User: The target is the ascorbate-specific IIB component of a PTS system from Clostridia, possibly one domain of it.

Target sequence: MKIATACGCGLGTCLLLKMTCERALKEMEITNFNVAHGDLGTMINADCDFFVITSDLEKYFDGSGKKYVSVQNVAGTDEMKEKLQTIIEELNL

Starting binder: SRRAREQGRREVAEAVARMRRRLDADPDADLDQARRNLRLIMELVRMAFADDPDATDEELEDILGILRDMLANVDRRRRARQ

Here is the predicted structure of the unmutated complex.
Amino acid sequence: MKIATACGCGLGTCLLLKMTCERALKEMEITNFNVAHGDLGTMINADCDFFVITSDLEKYFDGSGKKYVSVQNVAGTDEMKEKLQTIIEELNL
Amino acid sequence: SRRAREQGRREVAEAVARMRRRLDADPDADLDQARRNLRLIMELVRMAFADDPDATDEELEDILGILRDMLANVDRRRRARQ
């Protein structure tokens, strides 16, 4: 499972988003994953199964055909687990 | 695997170093956000290293030391912006 995270311009936000995503996956007992992180310009064309983004980036993904979920709180593990479960089920991963 | 976990720990250290450089280079940085995010990163690092059988206390304290130094610098800069 290949996940690309993209964040806005907050200090440390990209690292938080990646680490929270990885924590959530571990708590869901999913161990076969790779989470890449970076700014939007780097990540928008990443080869991945889906994106995890901050909510301020939704406008760049809507209408693009790219599969994504977004979170309000980059450190919110419970929110992240809910969002990951939804898209994993949707994509049959 | 041991190599994947080691690479993961290196990636965290590299990301912390990048954050430090951005923070040091930006006199207009959002110091309240930086303070909040540093504290959250420290918590996540502790949790990740606790789950890693190959992580040493020395590796953990090295990363936490950098993060604590960054937090202290943020606090000094916040006082200076009064």

Model: All structures and effects on binding here are computed predictions, plausible but not measured.

User: The first round changes binder arginine 18 to isoleucine and aspartate 30 to glutamate. The originals graze target His37 and Leu11, respectively. How would affinity compare?

Model: Predicted affinity is lower than the starting binder's. Ile18 has no steady contact, and Glu30 still grazes target Leu11. Binder Arg22 stops resting on that leucine, which may explain the decline.

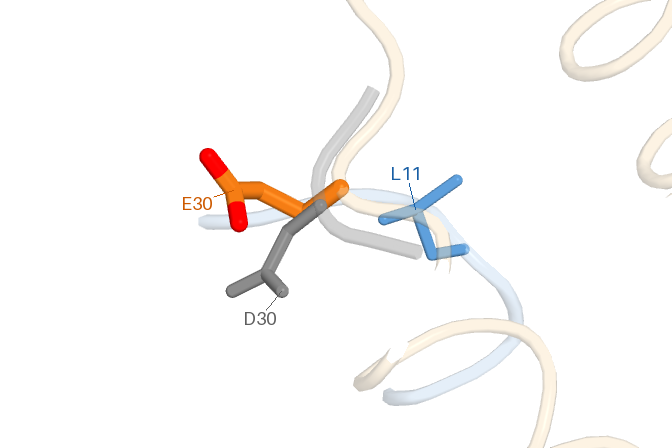
Aspartate 30 to glutamate beside target Leu11, with the old side chain gray, the new one orange and target residues blue. These views use one predicted model apiece and draw its polar contacts as dashes; the text goes by what most predictions agree on, which may be fewer bonds.

User: Would alanine 15 to valine and methionine 19 to phenylalanine loosen the hold? Binder Ala15 touches target Leu15, and binder Met19 touches target Leu11 and Gly12.

Model: Yes, the modelled hold loosens. Both replacements keep the same partners, so the contacts don't explain why.

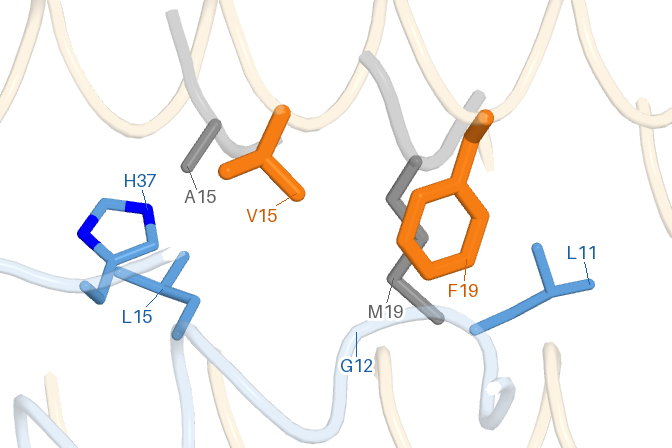
Methionine 19 to phenylalanine and alanine 15 to valine near target Leu11, Gly12 and Leu15.

User: Does binding go down with alanine 15 to methionine and methionine 47 to leucine? The originals lie against target Leu15 and Arg23, respectively.

Model: No, predicted binding goes up, and this becomes the parent sequence. Binder Met15 spans target Gly12 and Leu15, while Leu47 keeps target Arg23. Methionine's longer reach plausibly helps, though neither substitution is tested alone.

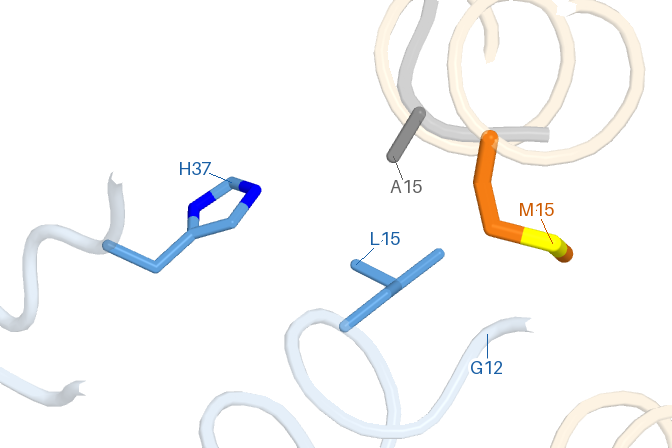
Alanine 15 to methionine near target Gly12, Leu15 and His37.

User: Do leucine 23 to arginine and asparagine 37 to phenylalanine improve binding? Binder Leu23 touches target Leu11. Asn37 hydrogen-bonds to the target's Leu11 backbone and Thr13, and touches its Leu16.

Model: No, predicted binding declines sharply, and the binder cannot be placed reliably. Phenylalanine's side chain cannot form those hydrogen bonds, and arginine may suit the greasy target Leu11 poorly.

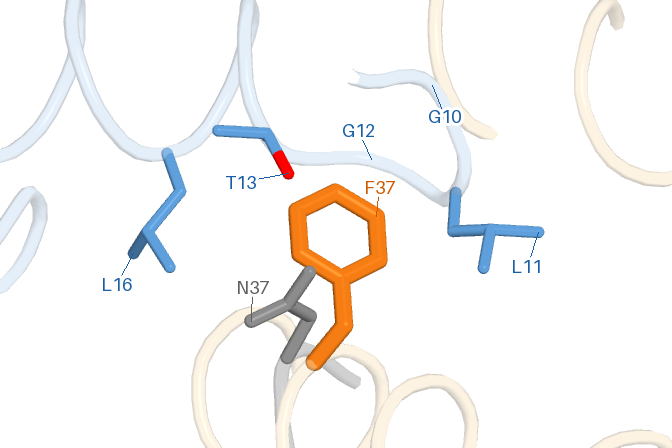
Asparagine 37 to phenylalanine, overlaid on the parent's pose, near target Leu11, Thr13 and Leu16.

User: Imagine glutamate 11 to leucine, asparagine 37 to aspartate and isoleucine 41 to methionine. Glu11 forms a salt bridge with target Lys18 and touches His37, Asn37 makes those hydrogen bonds, and Ile41 touches target Leu16. How would affinity compare?

Model: Expected affinity is much lower, with no dependable binding arrangement. Removing the salt bridge while disturbing the hydrogen bonds is a likely cause.

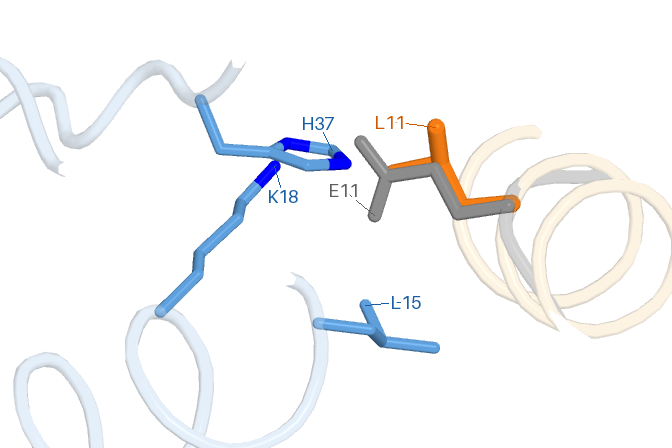
Glutamate 11 to leucine, overlaid on the parent's pose, near target Leu15, Lys18 and His37.

User: Would glutamate 11 to glutamine and arginine 22 to asparagine loosen the hold? Glu11 pairs with target Lys18, and Arg22 rests on target Leu11.

Model: Yes, the predicted hold loosens greatly. Gln11 hydrogen-bonds to target Lys18 without pairing charges, and Asn22 only brushes target Gly10. Both losses probably matter, although binder Gln33 now meets target Leu11.

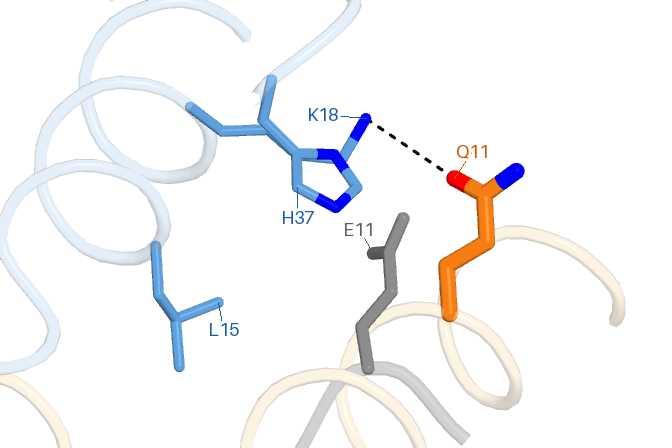
Glutamate 11 to glutamine near target Leu15, Lys18 and His37.

User: Does binding drop with alanine 34 to lysine, leucine 40 to glutamate and leucine 47 to serine? Ala34 grazes target Leu11, Leu40 touches target Leu16 and Ala75, and Leu47 touches target Arg23.

Model: Yes, computed binding drops steeply. Lys34 meets target Leu11, Glu40 keeps only target Leu16, and Ser47 loses steady contact. The binder shifts, losing its Arg22 contact and Asp51 salt bridge. Charges against hydrophobic side chains may be responsible.

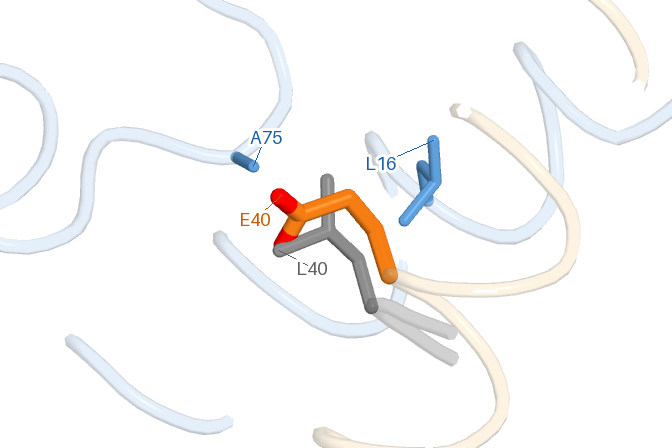
Leucine 40 to glutamate near target Leu16 and Ala75.

User: Is binding improved by valine 12 to alanine and leucine 44 to arginine? Val12 skims target Leu15, and Leu44 lies against target Met19 and Arg23.

Model: No, predicted binding declines. Ala12 still skims target Leu15. Arg44 touches target Met19 and Ala75 and hydrogen-bonds to Thr20 and the Ala75 backbone, but leaves target Arg23. The new bonds may not offset lost packing and neighboring positive charges.

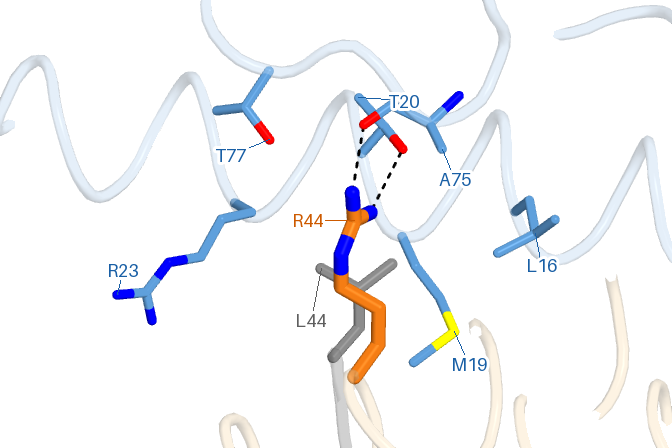
Leucine 44 to arginine near target Met19, Thr20, Arg23 and Ala75.

User: Picture glutamate 11 to phenylalanine, alanine 34 to glutamine and leucine 47 to phenylalanine. The originals respectively pair with target Lys18, graze its Leu11 and touch its Arg23. How would affinity compare?

Model: Modelled affinity is far lower, and no trustworthy pose emerges. Losing the acid at binder position 11 is again a suspect, though added bulk could contribute.

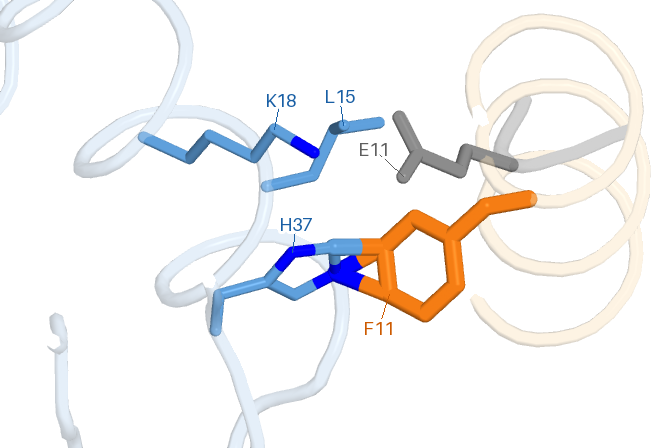
Glutamate 11 to phenylalanine with target Leu15, Lys18 and His37.

User: Would glycine 8 to methionine, glutamate 11 to aspartate and leucine 40 to alanine loosen the hold? Gly8 has no steady partner, Glu11 meets target Lys18 and His37, and Leu40 meets target Leu16 and Ala75.

Model: No, the predicted hold tightens, and all three enter the parent sequence. Met8 reaches target Met19. Asp11 keeps the salt bridge and His37 contact while adding target Leu15, and Ala40 retains only target Leu16. New packing with the charge pair intact probably helps, but the credit cannot be divided.

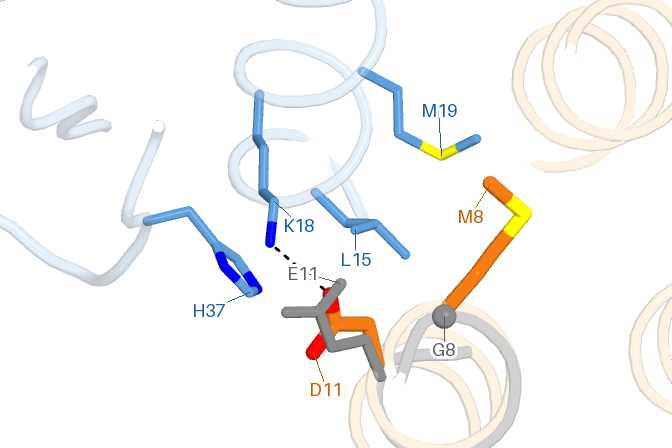
Glutamate 11 to aspartate and glycine 8 to methionine near target Leu15, Lys18, Met19 and His37.

User: Does binding go down after leucine 44 to isoleucine, leucine 47 to glutamine and aspartate 51 to proline? All three originals contact target Arg23, Asp51 through a salt bridge, and Leu44 also touches target Met19.

Model: Yes, it is predicted to go down. Gln47 hydrogen-bonds to target Arg23, but Ile44 keeps only target Met19 and Pro51 has no lasting contact. The thinner grip on that arginine is a likely cost.

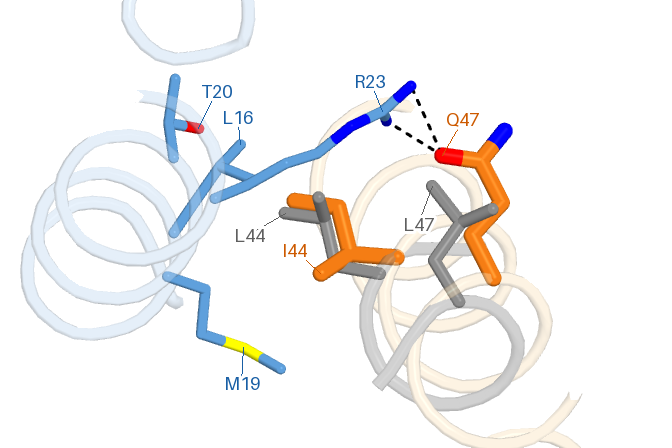
Leucine 44 to isoleucine and leucine 47 to glutamine near target Met19 and Arg23.

User: Do valine 12 to methionine, arginine 22 to tyrosine and asparagine 37 to tryptophan improve binding? Val12 grazes target Leu15, Arg22 touches target Leu11, and Asn37 hydrogen-bonds to target Leu11 and Thr13.

Model: No, computed binding declines sharply. Met12 touches target Leu15 and Met19, Tyr22 touches target Gly10 and Leu11, and Trp37 covers target Leu11, Thr13, Leu16 and Val74. However, Asn37's hydrogen bonds vanish and binder Met8, Asp11 and Ile41 lose contacts, suggesting that the bulk disrupts the fit.

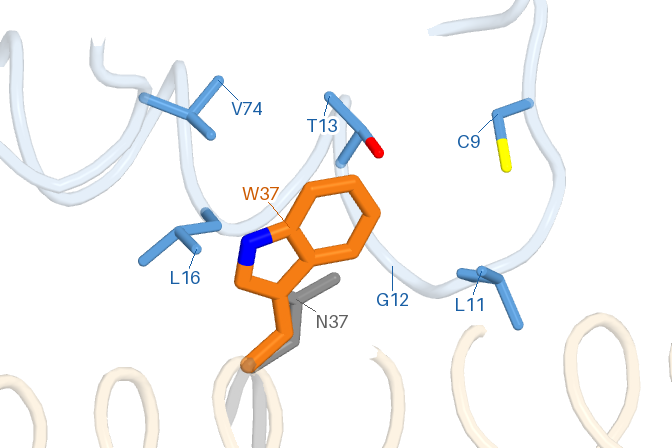
Asparagine 37 to tryptophan near target Leu11, Thr13, Leu16 and Val74.

User: Imagine binder methionine 19 to aspartate, alanine 40 to tryptophan and leucine 44 to phenylalanine. On the target, the methionine touches Leu11, the alanine Leu16, and the leucine Met19 and Arg23. How would affinity compare?

Model: Predicted affinity is roughly unchanged, so the parent sequence stays. Asp19 keeps target Leu11 and hydrogen-bonds to the neighboring Gly12 backbone. Trp40 adds target Ala75, and Phe44 adds target Leu16 and Thr20. This patch seems to accommodate aromatic rings, though gains and costs may cancel.

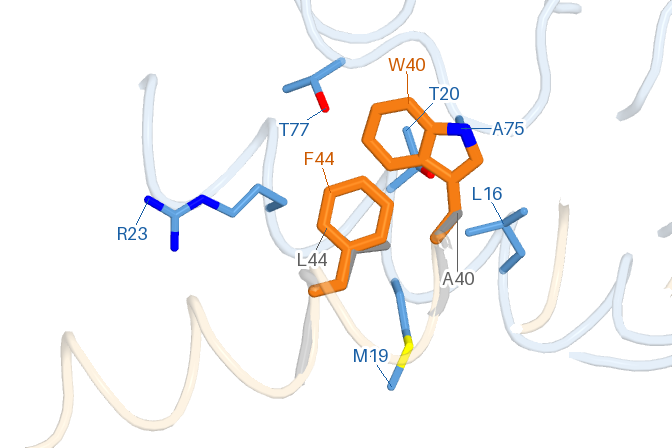
Leucine 44 to phenylalanine and alanine 40 to tryptophan near target Leu16, Met19, Arg23 and Ala75.

User: Would methionine 15 to arginine and leucine 47 to phenylalanine loosen the hold? Met15 covers target Gly12 and Leu15, and Leu47 touches target Arg23.

Model: Yes, the modelled hold loosens greatly. Arg15 keeps target Leu15 and hydrogen-bonds to His37 but leaves Gly12, and binder Asp11 loses target Leu15. Phe47 keeps its partner. A charge on the hydrophobic patch may hurt, though the ring could share the blame.

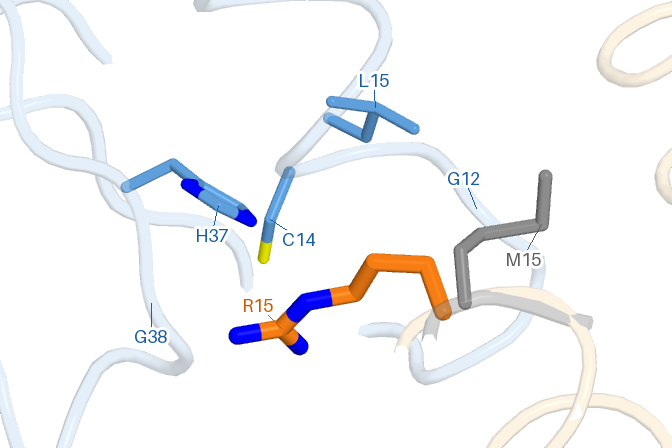
Methionine 15 to arginine near target Gly12, Leu15 and His37.

User: Does binding fall with methionine 8 to phenylalanine, aspartate 30 to asparagine and leucine 44 to valine? Met8 touches target Met19, Asp30 grazes target Leu11, and Leu44 spans target Met19 and Arg23.

Model: Yes, predicted binding falls a long way. Phe8 and Asn30 keep those contacts, but Val44 misses target Arg23, and binder Asp11 and Ile41 lose target Leu15. Binder Arg22 gains a hydrogen bond to the target's Cys9 backbone, apparently too little to compensate.

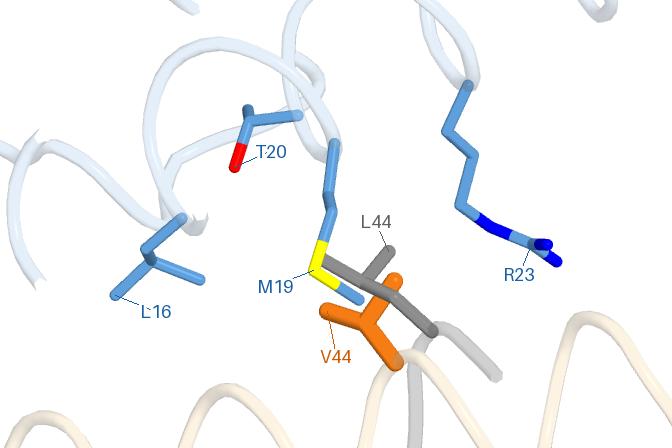
Leucine 44 to valine near target Leu16, Met19 and Arg23.

User: Is binding improved by methionine 8 to lysine and arginine 22 to leucine? The originals rest on target Met19 and Leu11, respectively.

Model: No, expected binding declines severely. Neither replacement holds a steady contact, and binder Asp11 loses its packing and salt bridge. Those losses seem to outweigh new contacts from binder Met15, Met19 and Gln33.

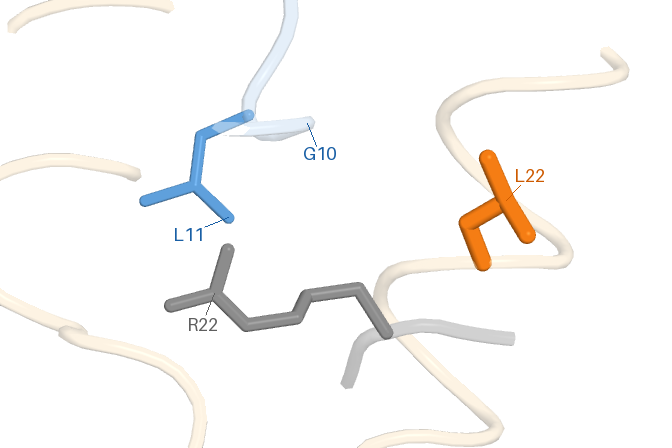
Arginine 22 to leucine near target Gly10 and Leu11.

User: Consider binder methionine 15 to valine and methionine 19 to lysine. The first covers target Gly12 and Leu15, the second target Leu11. How would affinity compare?

Model: Computed affinity is much lower. Val15 reaches only target Leu15, while Lys19 touches target Leu11 and hydrogen-bonds to its backbone. Losing target Gly12 may matter, as with Arg15, and so may the added charge.

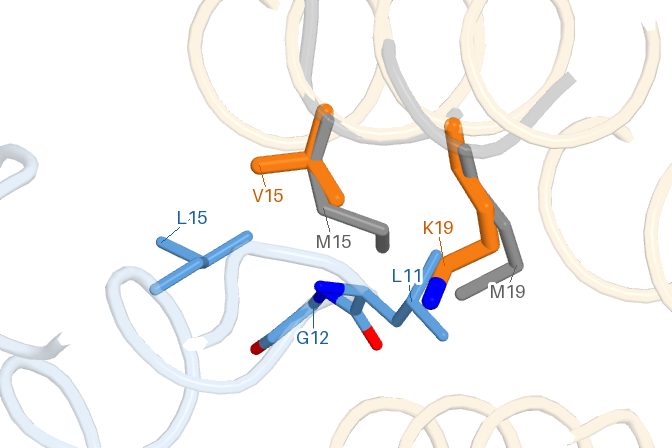
Methionine 19 to lysine and methionine 15 to valine near target Leu11, Gly12 and Leu15.

User: Would asparagine 37 to aspartate, leucine 44 to valine and aspartate 51 to valine loosen the hold? Asn37 hydrogen-bonds to target Leu11 and Thr13, while Leu44 and Asp51 both engage target Arg23.

Model: Yes, the predicted hold is far looser. Asp37 hydrogen-bonds to target Gly12 and Thr13 but no longer to the Leu11 backbone. Val44 keeps only target Met19, and Val51 has no stable partner. Both the rearranged bonds and the losses at target Arg23 could contribute.

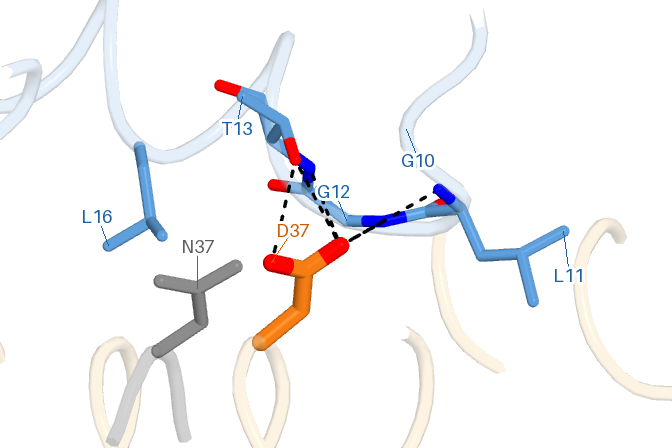
Asparagine 37 to aspartate near target Leu11, Gly12 and Thr13.

User: Do leucine 23 to phenylalanine, alanine 40 to isoleucine and leucine 47 to methionine improve binding? The originals touch target Leu11, Leu16 and Arg23, respectively.

Model: No, predicted binding declines. Those contacts persist and Ile40 adds target Ala75, while binder Ile41 loses target Leu15. The contacts give no clear explanation.

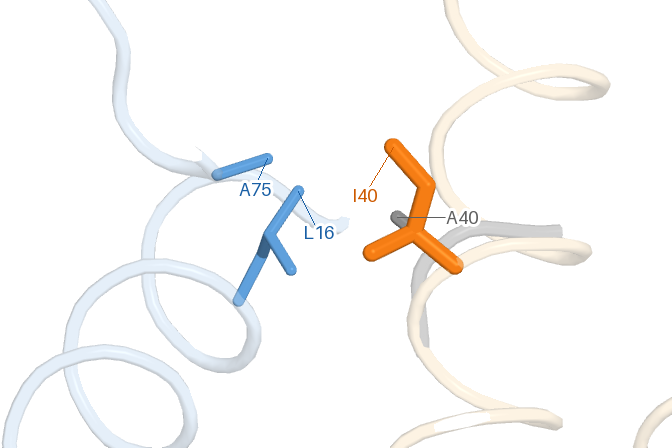
Alanine 40 to isoleucine near target Leu16 and Ala75.

User: Which design is best overall?

Model: It is the parent sequence carrying glycine 8 to methionine, glutamate 11 to aspartate, alanine 15 to methionine, leucine 40 to alanine and methionine 47 to leucine. It is predicted to bind far better than the start, with a confidently modelled interface.

Final binder: SRRAREQMRRDVAEMVARMRRRLDADPDADLDQARRNLRAIMELVRLAFADDPDATDEELEDILGILRDMLANVDRRRRARQ

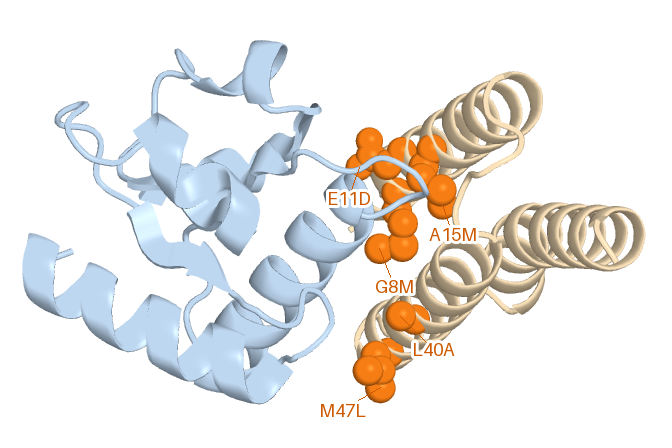
The final complex, with the target pale blue, the binder pale orange and side chains that differ from the start as orange spheres.

User: What does this target want from a binder?

Model: Every round combines substitutions, so individual preferences are inferences. On the binder's first helix, the predictions favor flexible hydrophobic side chains, with Met8 against target Met19 and Met15 across target Gly12 and Leu15. An acid at position 11 pairs with target Lys18, and binder Met19, Arg22 and Leu23 gather around target Leu11.

On the second helix, they favor Asn37 for hydrogen bonds to the target's Leu11 backbone and Thr13, and nonpolar residues at 40 and 41 over target Leu16, with alanine sufficient at 40. Leu44 spans target Met19 and Arg23, while Leu47 lies against that arginine and Asp51 pairs with its charge.

They disfavor designs that remove the acid at 11 or 51, replace Asn37, shorten Arg22, shorten or charge Met15, put a charge at 40 or 44, or use valine or isoleucine at 44. Extra contacts alone do not reliably improve predicted binding, especially when they displace these interactions.